# Side-chain replacements in a minibinder against a bacterial DUF4258 protein

The target was a bacterial DUF4258 domain-containing protein.

Target sequence: MWDERLVGAIVRAAREDLQQQKWARDFADKLKERGITISLLNRAIIDADAIVLYRHKGRYVIGFCHERLQIIAAWSPRHPSRWVTSFRRPEVLRYLLRAEDAELLWAKG

Starting binder sequence: SSAKPVTTDELLALLANAERATSAEVRRVAAGYIAYLDQVNKKAGIDEELRRENRERVARKFAGMTDDEILQYFADLL

Structure prediction before any mutation:
């Protein structure tokens, strides 16, 4: 279902939105608080280990999980703010799979 | 699940023909989507019990949806 072509298109769309600063002010403020740079987000998106669809505050979002960097970056082309949230923690995939309605859409193999 | 995992092209084809899609076609693709998710879970090392729970949860979600709601779900996904 999600082949490398579709994954590539999603990654490009998410990065384009990031470059165009398609986010609410809250997103930027939380990144500063959490020490997450735009450069770090780009690495997490490009080299994500897994992509998870999950529900965040009533809306489906796409979570890019990078295990080595311990980052989750959540975005959706249909979310009003496009970029939604990002944070760091150990075992990011395991953590995100416990989110509401989580569906593991793709995993690097 | 014995269903064949759905491909991106199969899902796009269903959406392109959504107005003429039968309920059986929609539900077959939905089963293929569940099979795809299970394949990804297996590749990611998710244990069998959690995989079963995930398959059942997604199946219950689709069972509670109309054919048009399922089509919209896939349209929003892609």
């Amino acid at each position: 279902m999600w082949d490398e072509r579709l994954v590539g298109a999603i990654v490009r769309a998410a990065r384009e939105d990031l470059q165009q600063q398609k986010w609410a002010r809250d997103f930027a403020d939380k990144l500063k608080e959490r020490g997450i740079t735009i450069s770090l987000l780009n690495r997490a998106i490009i080299d994500a280990d897994a992509i998870v669809l999950y529900r965040h505050k009533g809306r489906y979002v796409i979570g890019f999980c990078h295990e080595r960097l311990q980052i989750i970056a959540a975005w959706s082309p249909r979310h009003p703010s496009r970029w939604v949230t990002s944070f760091r923690r150990p075992e990011v995939l395991r953590y995100l799979l416990r989110a509401e309605d989580a569906e593991l859409l793709w995993a690097k193999g | 699940s014995s269903a064949k995992p759905v491909t991106t092209d199969e899902l796009l084809a269903l959406l392109a023909n959504a107005e003429r899609a039968t309920s059986a076609e929609v539900r077959r693709v939905a089963a293929g989507y569940i099979a795809y998710l299970d394949q990804v879970n297996k590749k990611a090392g998710i244990d069998e019990e959690l995989r079963r729970e995930n398959r059942e949860r997604v199946a219950r979600k689709f069972a509670g949806m109309t054919d048009d709601e399922i089509l919209q779900y896939f349209a929003d996904l892609l």

Every structure and effect reported here came from a computed prediction of the interface, and none was measured.

## Trial 1: D76Y

When D76Y was tried, predicted binding to the target rose. In binder helix 4, D76 had rested against target R78 and hydrogen-bonded to it through the backbone. Y76 kept both interactions and also reached target Y60. An uncharged ring may suit this site better than a short carboxylate, since it can lie along the flat end of an arginine. The variant became the baseline.

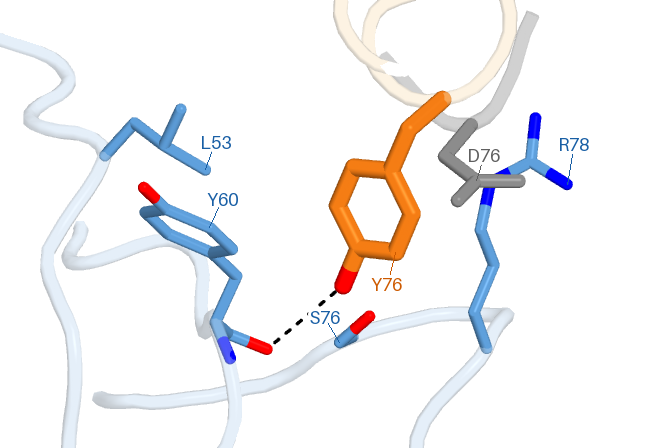
D76Y, with the old side chain in gray, the new one in orange, and target L53, Y60, S76 and R78 in blue. In every panel, a dashed line is a polar contact in that particular model; the text goes by what most predictions agree on, which may be fewer bonds.

## Trial 2: V6M

Benchmarked against the baseline, V6M ranked lower for predicted binding. In the binder's N-terminal loop, both valine and methionine touched target M1 and shared a backbone hydrogen bond with it. Elsewhere, the binder's last two leucines gained contacts, while its V40 lost target A107 and its I46 lost target L97. The local contacts did not explain the decline, and V6 was retained.

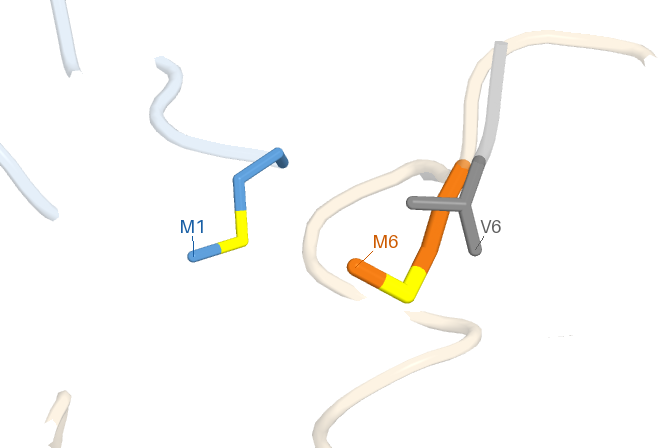
V6M beside target M1.

## Trial 3: Y73H

Modelling Y73H suggested better binding to the target. In binder helix 4, Y73 had packed against target L53 and Y60 and hydrogen-bonded to E103. Histidine gave up L53 but kept the other interactions. New hydrogen bonds joined binder K61, Y76 and L77 to target Y60, S76 and W2, respectively, so the smaller polar ring may have let its neighbours settle more favorably. Y73H was carried forward.

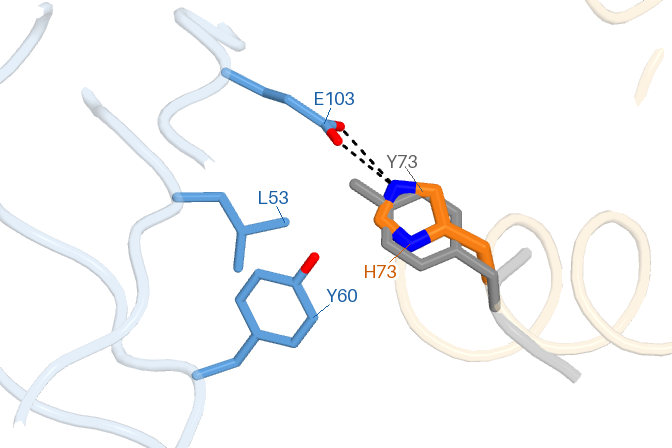
Y73H with target L53, Y60 and E103.

## Trial 4: V6W

With V6W, modelled binding dropped. Binder V6 only grazed target M1 in this baseline, whereas tryptophan packed against it. However, binder T8 lost its own packing with M1, and binder L77 lost its backbone hydrogen bond to target W2. Together with V6M, this suggested that extra bulk in this loop disturbs other contacts. The replacement was discarded.

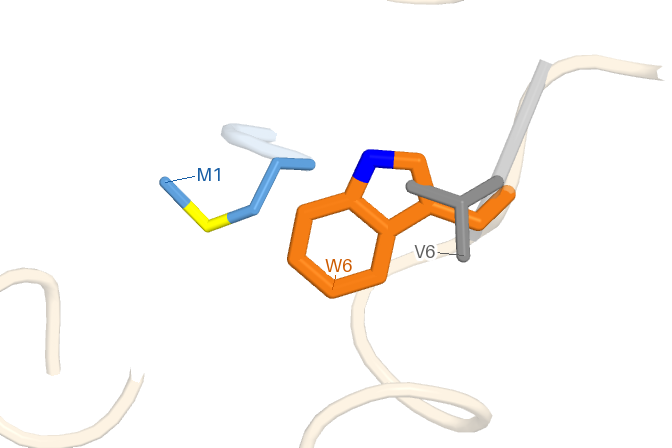
V6W next to target M1.

## Trial 5: V40L

Compared with the baseline, V40L ranked about equally for predicted binding. From binder helix 2, V40 had contacted the target strand from L104 through A107, but leucine reached only L104 and L105. Binder Y36 also lost its hydrogen bonds to the backbone of target W2 and L105. Gains elsewhere, including a bond from binder N54 to the target A102 backbone, may have compensated. The baseline was unchanged.

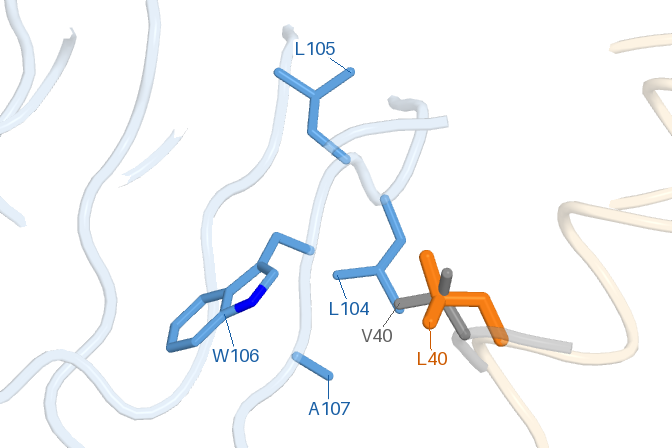
V40L alongside target L104, L105, W106 and A107.

## Trial 6: E53A

The prediction for E53A suggested essentially unchanged binding. E53, in binder helix 3, had formed a salt bridge with target R98, whereas alanine made no lasting contact. The ion pair apparently contributed little, as often happens when water competes for surface charges. E53A was not adopted.

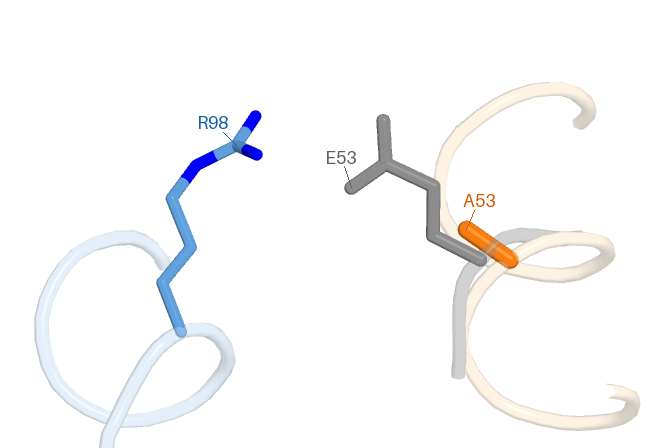
E53A near target R98.

## Trial 7: N54R+Y76D

When N54R+Y76D was tried, predicted binding fell sharply. In binder helix 3, N54 had only brushed target A102, while arginine lay against target L97 and hydrogen-bonded to its backbone. In helix 4, Y76 had by now been contacting target L53, Y60, S76 and R78, and aspartate retained only R78.

Reversing the favorable replacement from trial 1 probably contributed, but N54R was never tried alone and could have shared responsibility. Both replacements were discarded.

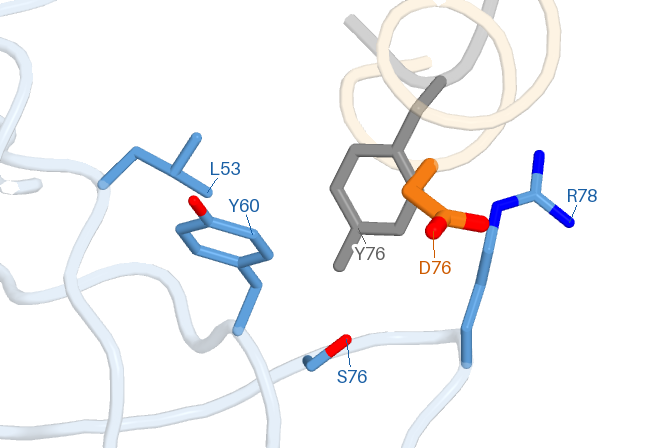
Y76D with target L53, Y60, S76 and R78.

## Trial 8: Y36F+L37S

Against the baseline, Y36F+L37S ranked far lower for predicted binding. In binder helix 2, Y36 had packed against target M1 and L105 and hydrogen-bonded to the backbone of W2 and L105. Phenylalanine, lacking the hydroxyl, kept only M1. Next door, L37S exchanged packing against target E103 for a hydrogen bond to the L104 backbone, and binder V40 lost contact with target L105.

The pair probably loosened the fit of helix 2 along the target strand, though neither replacement was isolated. The missing Y36 hydrogen bonds may not be the whole explanation, because they also vanished in trial 5 with little effect. The pair was rejected.

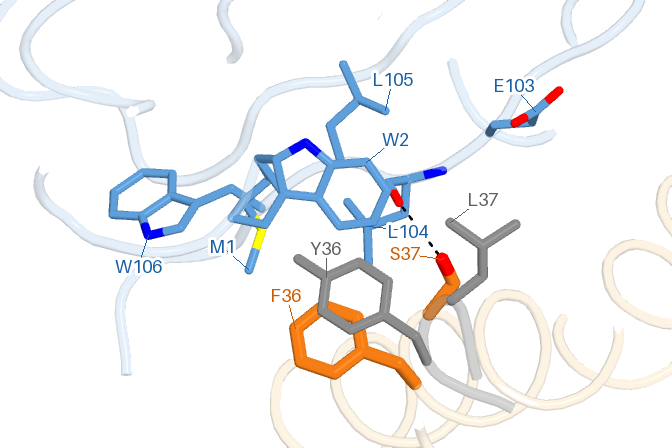
Y36F+L37S with target M1, W2 and E103 through W106.

## Trial 9: Y76H

Modelling Y76H pointed to roughly unchanged binding. Histidine in binder helix 4 stayed against target R78 but lacked the tyrosine's contacts with target L53, Y60 and S76, which therefore seemed dispensable. Since aspartate also touched R78 yet fared worse than tyrosine, a largely uncharged ring was the more plausible requirement. The baseline kept Y76.

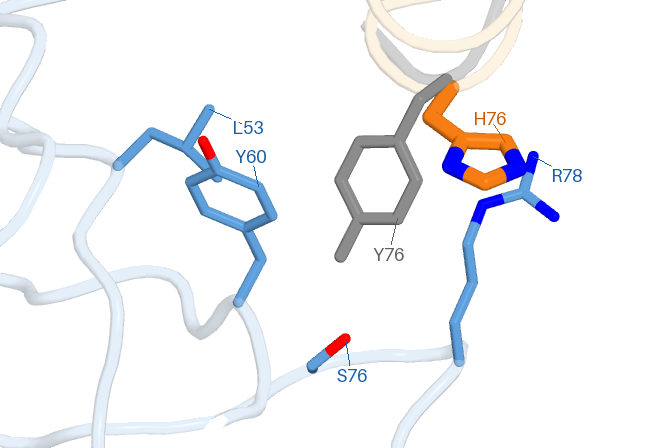
Y76H with target L53, Y60, S76 and R78.

## Trial 10: K43Q+A75E

With K43Q+A75E, predicted binding held steady. K43, in binder helix 2, had hydrogen-bonded to the target A107 backbone and touched G109, whereas glutamine found no stable partner. Position 75 in helix 4 merely skimmed target R78 as either alanine or glutamate, so the added charge produced no salt bridge. Neither position appeared decisive, and the pair was not adopted.

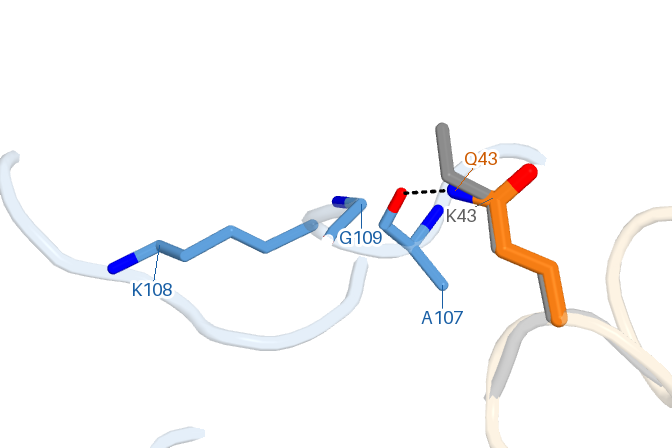
K43Q near target A107, K108 and G109.

## Trial 11: Y33E

Benchmarked against the baseline, Y33E ranked far lower for predicted binding. Y33, in binder helix 2, had packed against target M1 and E103 and hydrogen-bonded to E103. The variant could not be placed reliably on the target, so its contacts were unknown. Plausibly, glutamate both removed aromatic packing and brought a repelling negative charge toward E103. Y33 was retained.

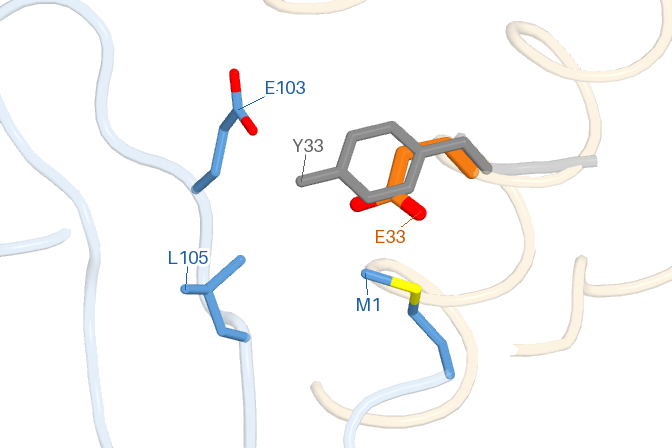
Y33E, laid onto the earlier design's pose, with target M1, E103 and L105.

## Trial 12: V40N+N41S

The prediction for V40N+N41S suggested better binding. In binder helix 2, V40 had only packed along target L104 through A107. Asparagine kept packing against L104 and W106 and added hydrogen bonds to the backbone of L104 and L105. Binder N41 had rested on target L104, which serine scarcely reached. Binder L37 and K43 also gained packing with target L105 and A107, respectively.

An amide can pair with free backbone groups along a strand, making N40 a plausible source of the gain, although it was not tried alone. Both replacements entered the baseline.

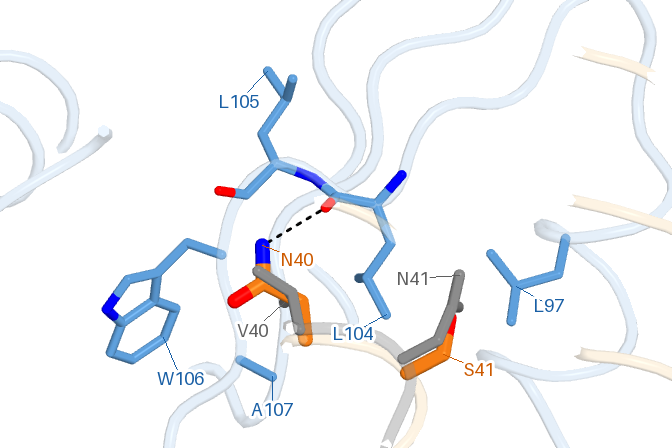
V40N+N41S with target L97 and L104 through A107.

## Trial 13: S41A+N54H

When S41A+N54H was tried, modelled binding stayed about level. Alanine, like serine, hardly reached target L104 from binder helix 2. In helix 3, histidine replaced the glancing contacts of N54 with packing against target L97 and L104 and a hydrogen bond to the L104 backbone. These extra contacts brought no evident advantage, for reasons the structure did not reveal. The baseline was unchanged.

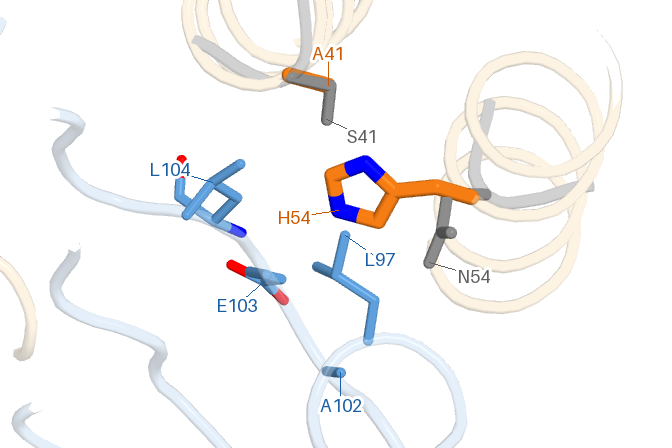
S41A+N54H with target L97, A102, E103 and L104.

## Trial 14: A75Q+L77R

Relative to the baseline, A75Q+L77R ranked about equally for predicted binding. In binder helix 4, Q75 lost the alanine's faint contact with target R78. R77 preserved the backbone hydrogen bond to target W2, packed against L53 instead of L105, and formed a salt bridge with E103. Binder K61 meanwhile switched its salt bridge from target E103 to D101, so the gains and losses may have cancelled. Neither replacement was kept.

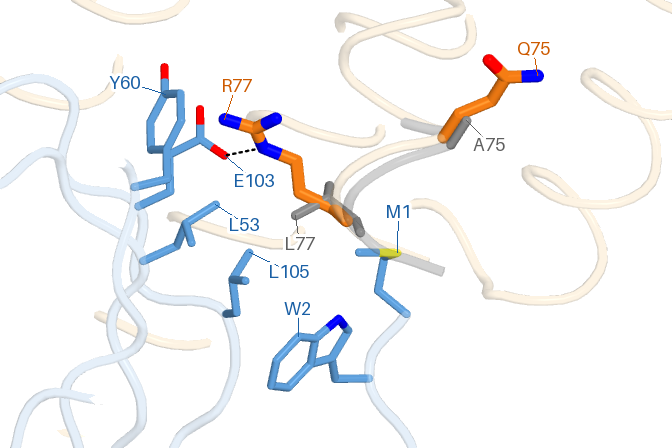
A75Q+L77R with target M1, W2, L53, Y60, E103 and L105.

## Trial 15: A75I

Modelling A75I indicated little change in binding. Both side chains made only marginal contact with target R78 from binder helix 4. The larger hydrophobic group apparently had no target surface to bury against, in line with the earlier paired replacements at this position. A75 remained.

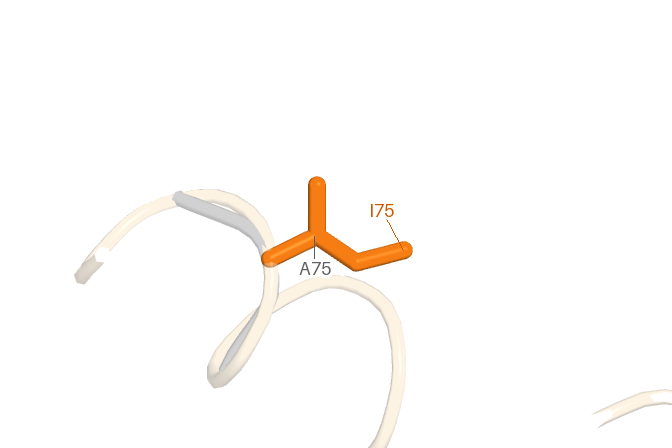
A75I, with no target residue close enough to be drawn.

## Trial 16: K61T

With K61T, predicted binding held steady. From binder helix 3, K61 had hydrogen-bonded to target Y60 and formed a salt bridge with E103, while the shorter threonine made no persistent contact. The lysine may have been redundant, since binder H73 engaged the same target residues in the baseline. K61T was not carried forward.

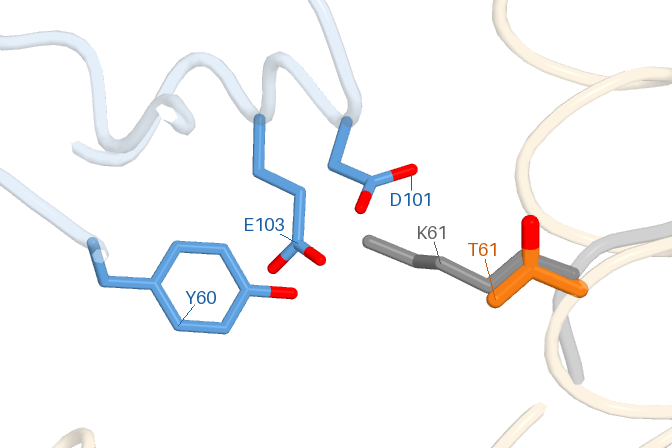
K61T near target Y60, D101 and E103.

## Trial 17: R57H

Compared with the baseline, R57H ranked about equally for predicted binding. R57, in binder helix 3, had lain against target A102 and hydrogen-bonded to its backbone, whereas histidine only grazed target D101. Binder N54 and K61 gained hydrogen bonds to the backbone of target A102 and D101, respectively, possibly making up the loss. The baseline kept R57.

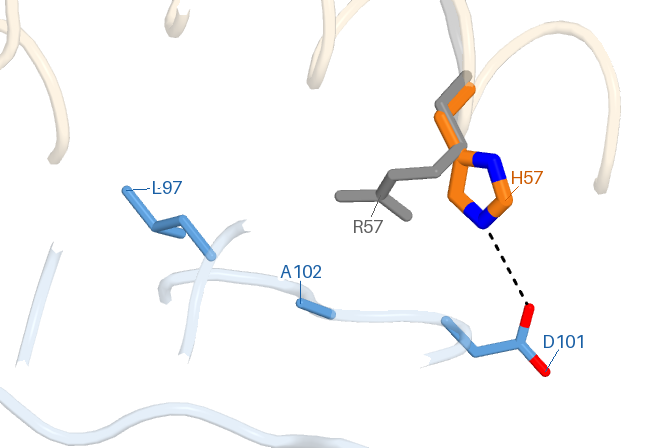
R57H with target L97, D101 and A102.

## Resulting design and target preferences

The best design carried V40N+N41S+Y73H+D76Y. It ranked far above the starting binder for predicted binding, and its interface was modelled with confidence.

Final binder sequence: SSAKPVTTDELLALLANAERATSAEVRRVAAGYIAYLDQNSKKAGIDEELRRENRERVARKFAGMTDDEILQHFAYLL

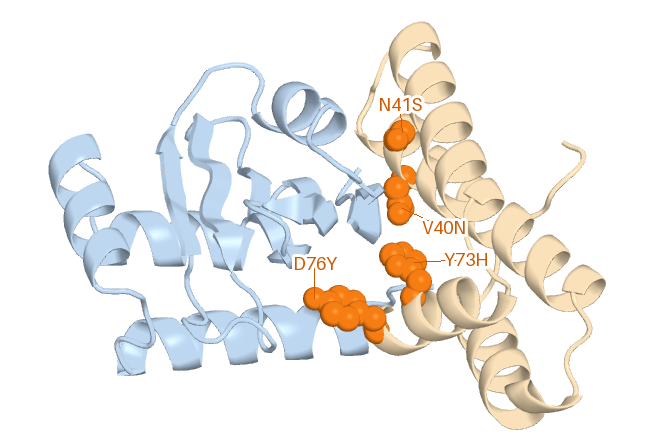
The whole final complex, with the target in pale blue, the binder in pale orange, and side chains that differ from the start as orange spheres.

The predictions favored a binder that laid helix 2 along target E103 through A107 while also holding target M1 and W2. On the binder, this meant tyrosine at 33 to pack and donate a hydrogen bond, tyrosine and leucine together at 36 and 37, and asparagine at 40 to engage the target backbone, accompanied by a small residue at 41. In helix 4, histidine was preferred to tyrosine at 73, beside target Y60 and E103, while either ring served at 76 against target R78.

The predictions disfavored bulky side chains at binder position 6, acidic ones at 33 or 76, and the pairs Y36F+L37S and N54R+Y76D. Binder positions 43, 53, 57, 61, 75 and 77 tolerated the replacements tried, and removing or rearranging their salt bridges made little difference. Overall, the modelled target appeared to reward well-fitted rings and hydrogen bonds from helix 2 to its strand backbone more than added charge pairs.